User: Here are the target, a CENP-V/GFA domain-containing protein from Morchella, and a starting nanobody.

Target: MPANAVPPAKCLCGGIKLTFEEDAEPEVNYCYCKHCSAGAGGLYQLNFAFNETAVTIEDPQKLMAVYIITGCESGKPKPKYFCGKCGCTMFTKPEALPGKMFVKGSLVEGGSNFKPTAELFIKYRPSFVVPVEGAAQLESQ

Nanobody: QVQLVESGGGLVQAEGSLRLSCLVSGDISMNLPMGWYRQAPGKQREFVARIGGRGRLKYADSVRGRFTISKDNSKKTLYLQMGSLQPEDTAVYYCRLEALRVYWGQGTQVTVSS

Modelled complex:
């Protein structure tokens, strides 16, 4: 792999693997919206926002399932794709951002080491959570 | 609210040098991919150079070896050092920043006389 390529993502059982174009440059962000925090089971969701054309999905056992999140602040649905065997959320495809895949960064090899460039829906950030220095602080999107 | 403002263009003789600057303002990270594009009269806008969010450099074949892209995060400025300029480098040069949406500057004119 050339330098700076984003490593693959896998669900916990390994049945679904995502690989990325060699020179893809996803936006790395934290999203504090209520659907993201609920989906992550944490205070925020770590996202790698790719163009969908940069993502290859390998799912030979056809494990991937989908749940359509509605009631988003965007007013548009957000399909959530997850492993039906182990339950890991792999990515979302918000209709508010056509053509984008928000890959869940905790499943990316070494993904926790990628510093975000933006924090989204910051009105929901708990007051005790310190903003990431240098990241844009956005009320939406 | 996010603005990209290019400067440093002008008239220069062939084989000369220019340094373009792009000042980034607003609440946006300097660690996003940024680059330079150019558009000559009657032609489509074309890629010149790009610096990725993690520092990967990419150049159009026509400028490789002559142009250098760089940035200074403390000054929120992207640069293009242009050397060995030729008349075919004459164009409006645009700064680009790649976030969830793409931002463009309004351009700066570079004119290379023979």
């Amino acid at each position: 792999m050339p330098a700076n390529a984003v490593p693959p993502a896998k669900c916990l059982c390994g049945g679904i693997k995502l690989t990325f174009e060699e020179d893809a440059e996803p936006e790395v962000n934290y999203c504090y919206c209520k659907h993201c925090s609920a989906g992550a089971g944490g205070l925020y969701q770590l996202n790698f926002a790719f163009n969908e054309t940069a993502v290859t999905i390998e799912d030979p056992q056809k494990l991937m399932a989908v749940y359509i999140i509605t009631g988003c602040e965007s007013g548009k649905p957000k399909p959530k794709y997850f492993c039906g065997k182990c339950g890991c959320t792999m990515f979302t495809k918000p209709e508010a951002l056509p053509g984008k895949m928000f890959v869940k960064g905790s499943l990316v090899e070494g993904g926790s080491n990628f510093k975000p460039t933006a924090e989204l829906f910051i009105k929901y950030r708990p007051s005790f959570v310190v903003p990431v220095e240098g990241a844009a602080q956005l009320e939406s999107q | 609210q996010v603005q990209l403002v290019e400067s440093g263009g002008g008239l220069v003789q062939a084989e000369g040098s220019l340094r373009l600057s792009c000042l980034v303002s607003g609440d946006i990270s300097m660690n996003l991919p940024m680059g330079w594009y150019r558009q000559a009269p009657g032609k489509q806008r074309e890629f010149v150079a790009r610096i990725g969010g993690r520092g990967r450099l990419k150049y159009a074949d026509s400028v490789r070896g002559r142009f250098t892209i760089s940035k200074d995060n403390s000054k929120k400025t992207l640069y293009l050092q242009m050397g060995s300029l030729q008349p075919e480098d004459t164009a409006v040069y645009y700064c680009r920043l790649e976030a969830l949406r793409v931002y463009w500057g309004q351009g700066t004119q570079v004119t290379v006389s023979s």

Where do they meet?

Expert: The site spans target strands and loops. Numbering each chain sequentially, binder CDR1 lies against target T117, A136, Q137 and E25, CDR2 against N4, D23, E25 and F114, and CDR3 against E27 and F102. All structures and binding effects here are computed and would need testing in the laboratory.

User: What does S29T/N31Q do in CDR1?

Expert: Computed binding goes down sharply. Binder S29 originally rests on target T117, which N31 only grazes. Both replacements are bulkier and might crowd it, but the variant has no reliable pose to check.

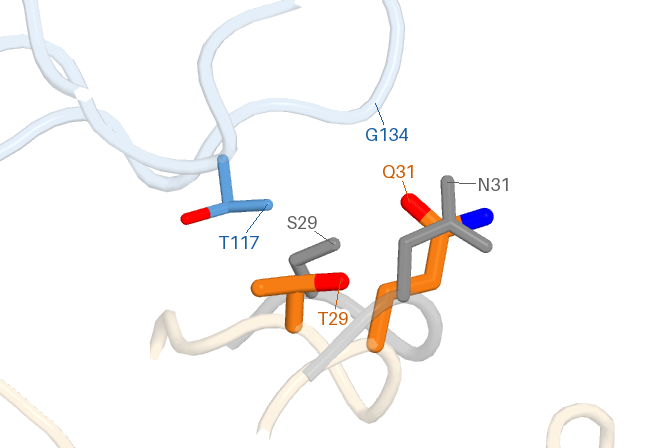
S29T/N31Q near target T117 and G134, with old side chains gray, new ones orange and target residues blue. Only one of the repeated predictions is pictured each time, with dashes for its possible hydrogen bonds; the description keeps to bonds found in a majority of the models.

User: And N31S/L32H?

Expert: It is predicted to be strongly deleterious. Binder L32 sits against target T117, and a polar ring may fit there poorly. With no dependable placement and two mutations, the cause stays open.

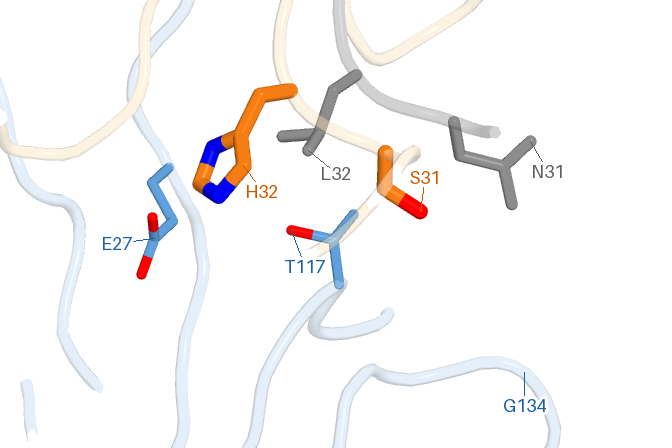
N31S/L32H beside target E27, T117 and G134.

User: How about G52R in CDR2?

Expert: It ranks lower than the start. Binder G52 just brushes target E25. Arginine could in principle pair with that acid, but no convincing complex emerges, perhaps because the position has little room.

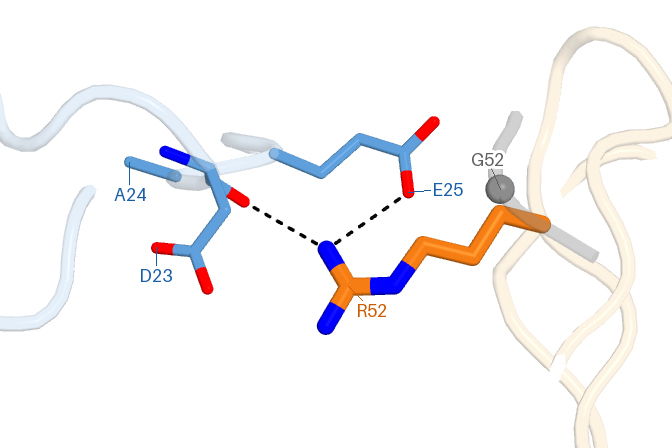
G52R with target D23, A24 and E25.

User: What about R54N?

Expert: It is predicted to be neutral. Binder R54 hydrogen-bonds to the target N4 backbone and lies against N4 and F114, whereas asparagine merely skims M1, P2, A3 and E25. Binder K58 loses its salt bridge to target D23, while binder R50 gains one to E25, which may compensate. The start remains the running best.

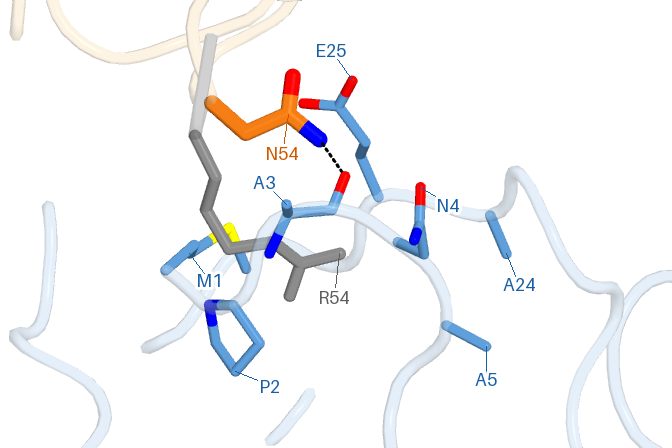
R54N near target M1 through A5, A24 and E25.

User: What happens with N31S/G52V?

Expert: Predicted affinity decreases steeply. The original residues only graze target T117 and E25, and the variant cannot be placed with confidence. As with G52R, a side chain at 52 may be hard to accommodate, though N31S could contribute.

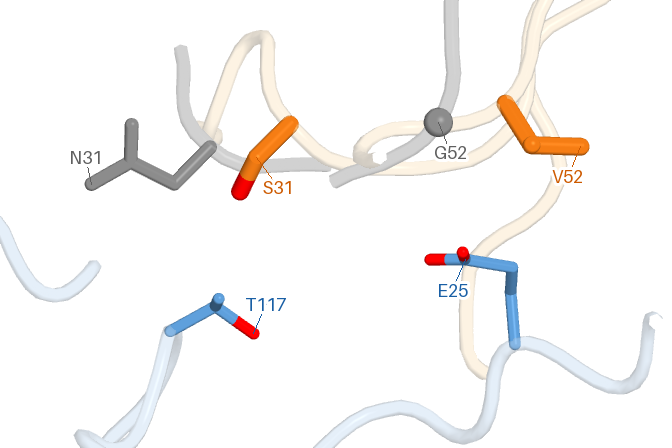
N31S/G52V with target E25 and T117.

User: And D27L/N31Y?

Expert: This ranks far lower, with no trustworthy pose. Binder D27 touches target A136 and hydrogen-bonds to the Q137 backbone. Leucine's side chain cannot form such a bond, but the bulky tyrosine may also matter.

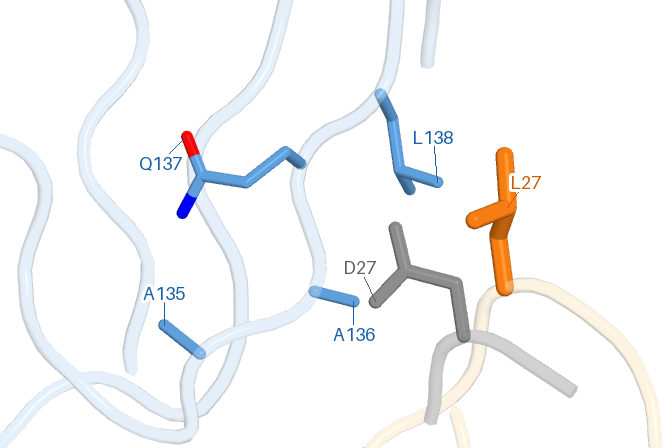
D27L alongside target A135 through L138.

User: In CDR3, what does L100E/R101S do?

Expert: Computed binding drops greatly, and no pose is well defined. Binder L100 rests on target E27 and F102, with its backbone bonded to E27, while R101 has no stable contact. Glutamate would put negative charge beside an acid and an aromatic ring, a plausible but unisolated cause.

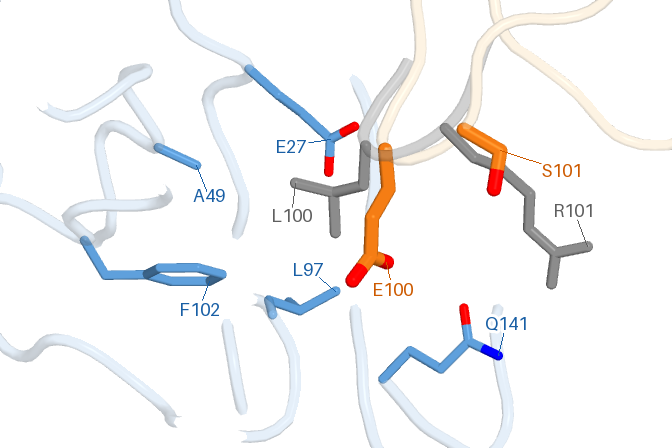
L100E/R101S laid onto the earlier design's pose, near target E27, L97 and F102.

User: How does P33L/L100I fare?

Expert: Predicted affinity increases, making this the running best. Binder L33 lies against target E25, as the CDR1 proline does. I100 keeps the backbone bond to target E27, and its side chain now meets L97 and F102, a good hydrophobic match. Elsewhere, binder R50 forms a salt bridge with target D23, and binder E98 gains a hydrogen bond to target N51 and a salt bridge to target K100. The interface may have settled differently, and neither mutation can take sole credit.

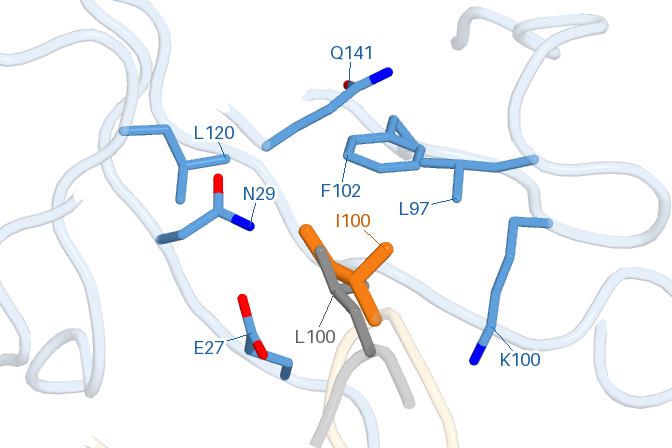
L100I among target E27, L97, K100 and F102.

User: On that design, what about R54F/R56W?

Expert: It ranks much lower and yields no credible complex. Binder R54 and R56 hydrogen-bond to the backbones of target N4 and E22, and touch N4 and P2 respectively. The aromatic replacements remove flexible donors and positive charge near an acidic stretch, which probably costs the fit.

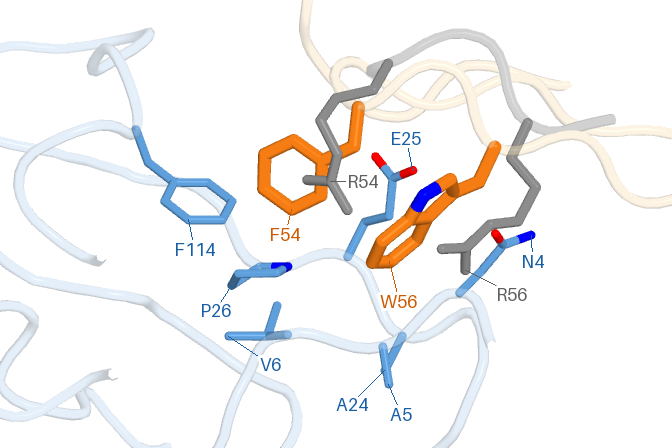
R54F/R56W near target N4, E25 and F114.

User: And I100L/R101Y?

Expert: Computed binding goes up, so both mutations join P33L in the running best. The restored binder L100 keeps the backbone bond and the contacts with target L97 and F102, and also reaches E27 and Q141. Position 101 trades arginine's hydrogen bond to the target Q141 backbone for a ring against L97. Broader nonpolar contact may explain the gain, though the two effects are not separated.

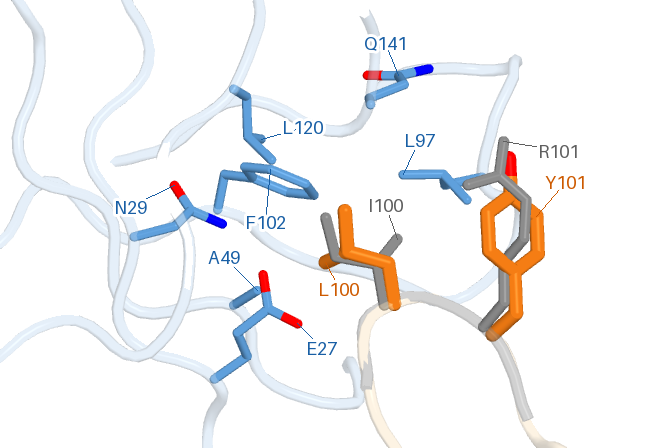
I100L/R101Y with target E27, L97, F102 and Q141.

User: What does L32P do?

Expert: Predicted affinity decreases markedly. Binder L32 lies against target E27 and T117. Proline is shorter and restricts the backbone, so it may distort CDR1, but the pose is too uncertain to tell.

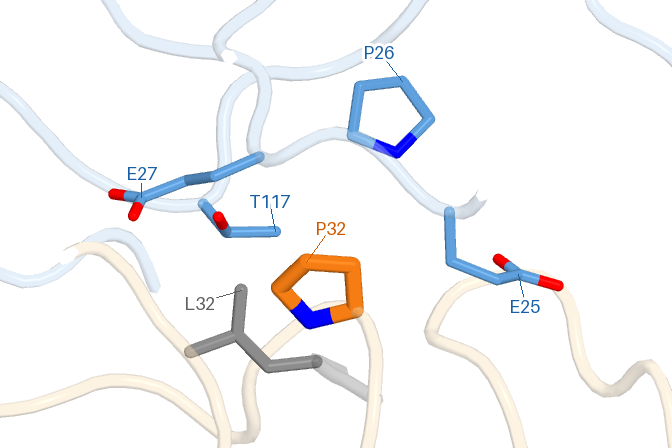
L32P beside target E25, P26, E27 and T117.

User: What about D27E?

Expert: It is predicted to be beneficial and is carried forward into the running best. Binder E27 retains the contact with target A136 and the bond to the Q137 backbone, and also touches L138. The extra methylene seems to add reach while preserving the acidic group.

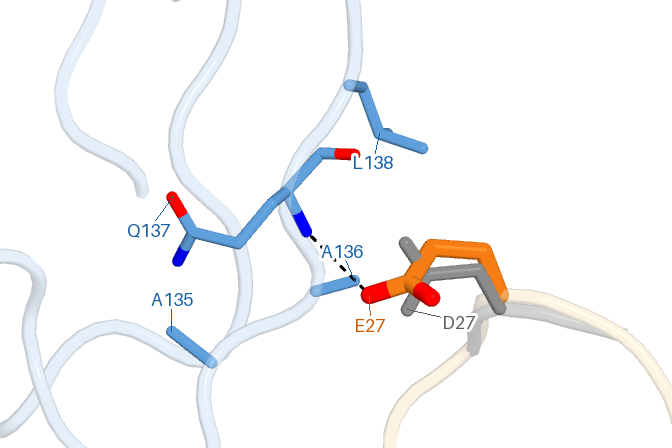
D27E alongside target A135 through L138.

User: And L32N?

Expert: Computed binding is essentially unchanged, so leucine stays. Asparagine swaps leucine's contacts with target E27 and T117 for a hydrogen bond to T117. Binder R50 gains a bond to the target D23 backbone, while binder G53 loses its bond to E25. These exchanges appear to balance.

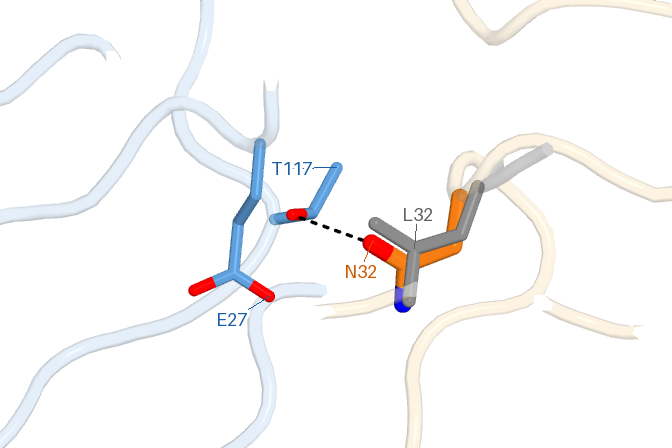
L32N with target E27 and T117.

User: What does R54N do on this background?

Expert: Here it ranks far lower, with no reliable pose. It again removes the arginine that engages target N4 and F114, yet it is neutral in the starting design. Binder R50, now paired with target D23, may be less free to compensate, but the contacts do not settle this.

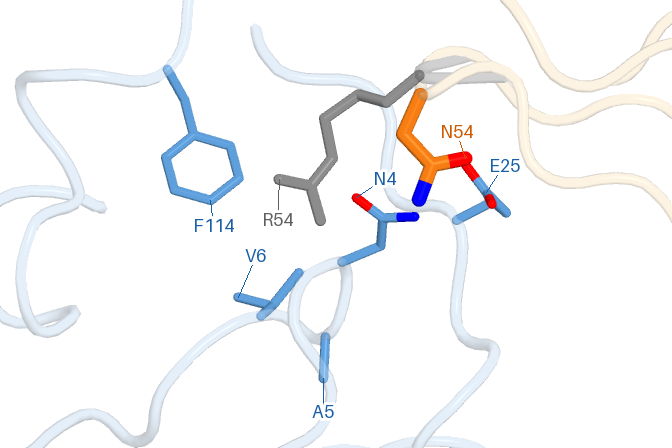
R54N laid onto the earlier design's pose, near target N4, E25 and F114.

User: How about E98D in CDR3?

Expert: Computed binding goes down. Binder E98 hydrogen-bonds to target N51 and pairs with target K100, whereas aspartate holds no lasting contact. The charge is the same, so the shorter side chain probably falls out of reach.

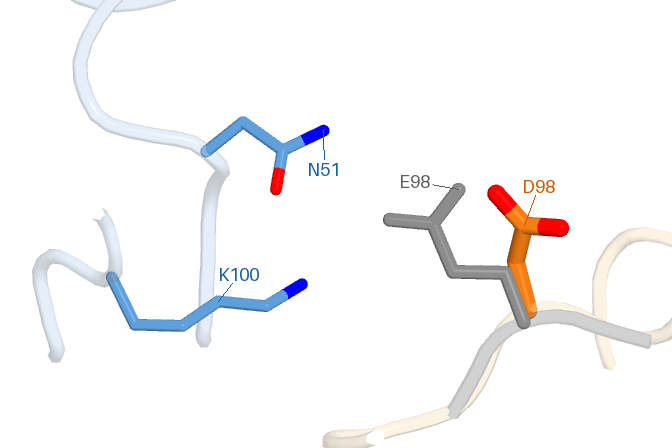
E98D with target N51 and K100.

User: And E27T/L100K?

Expert: Predicted affinity decreases substantially, and the variant has no clear placement. Threonine lacks the reach of binder E27 along target A136 to L138, while lysine brings charge to binder L100's place against target L97 and F102. Either could be responsible.

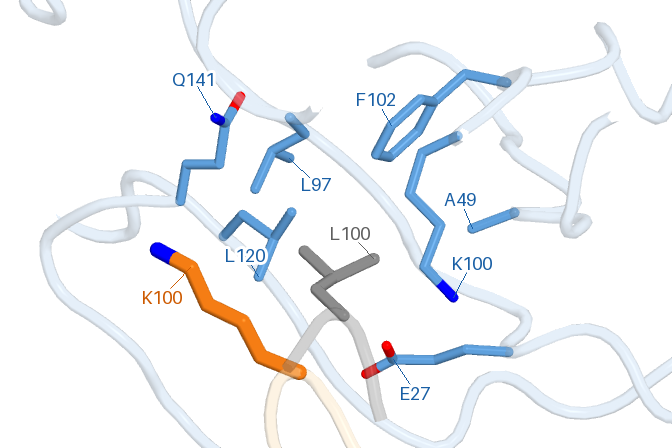
L100K among target E27, L97, K100 and F102.

User: What about M34L/Y101R?

Expert: It ranks about level with the running best, which is kept. Binder position 34 in CDR1 has no persistent target contact with either residue. Arginine at 101 gives up tyrosine's contact with target L97, suggesting that this contact is dispensable, unless M34L offsets the loss.

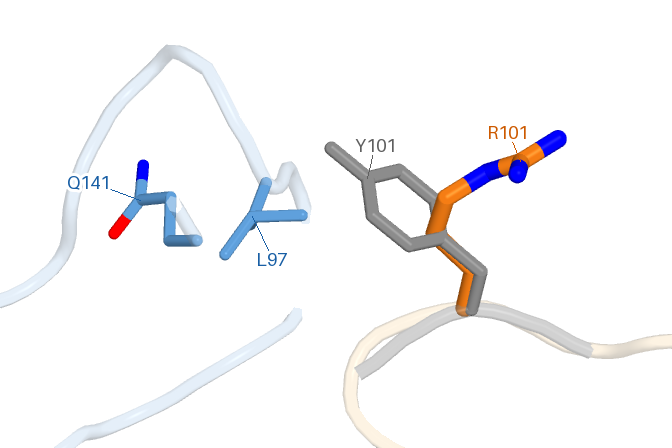
Y101R near target L97 and Q141.

User: And K58D/Y101L?

Expert: It is predicted to be deleterious. Binder L101 still touches target L97, but D58 in CDR2 loses lysine's salt bridge to target D23, and binder R56 loses its bond to the E22 backbone. Reversing the charge near target acids is the likelier cause, though it is not tested alone.

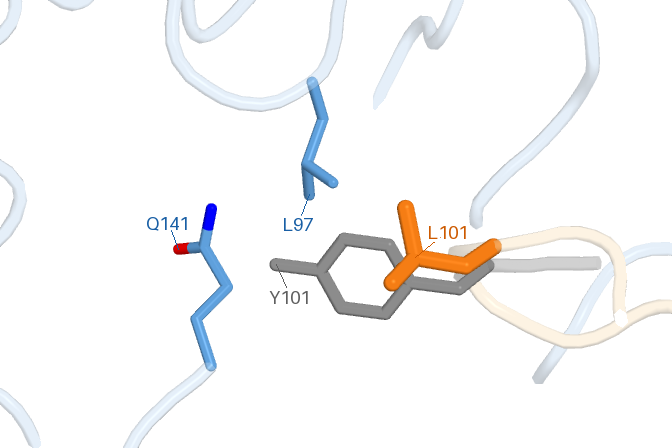
Y101L near target L97 and Q141.

User: Which design is best overall?

Expert: The one carrying D27E/P33L/R101Y. It ranks far higher than the start, and its predicted interface is moderately confident.

Its sequence is: QVQLVESGGGLVQAEGSLRLSCLVSGEISMNLLMGWYRQAPGKQREFVARIGGRGRLKYADSVRGRFTISKDNSKKTLYLQMGSLQPEDTAVYYCRLEALYVYWGQGTQVTVSS

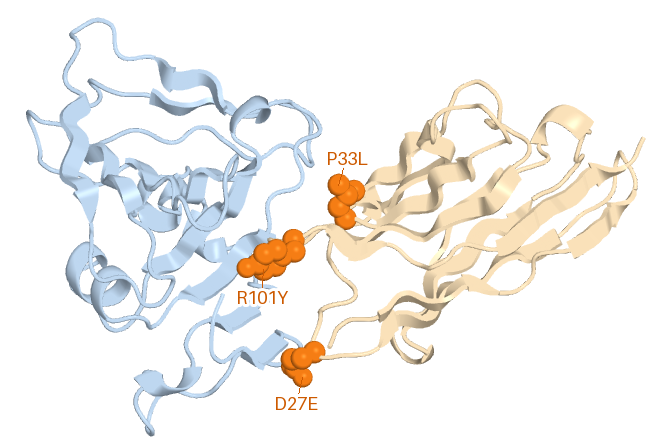
The whole final complex, with the target pale blue, the binder pale orange and side chains that differ from the start as orange spheres.

User: So what does this target want from a binder?

Expert: The predictions favor long acidic side chains at binder positions 27 and 98, the first reaching target A136 to L138 and the second target N51 and K100. Aspartate does less well at both. They favor a hydrophobic residue at binder 100, against target L97 and F102, with its backbone bonded to target E27. In CDR2 they favor basic R50, R56 and K58 around target D23, and R54 against N4 and F114.

Leucine at binder 33 meets target E25 in the best design, though its own contribution is not isolated. Position 32 accepts leucine or asparagine beside target T117, and 101 appears to accept tyrosine or arginine.

The predictions argue against proline at 32, replacing G52, shortening E98, and asparagine at 54 in the improved design. From paired mutations, and so less certainly, they also discourage charge at 100, aromatics at 54 and 56, an acid at 58, and changes around N31.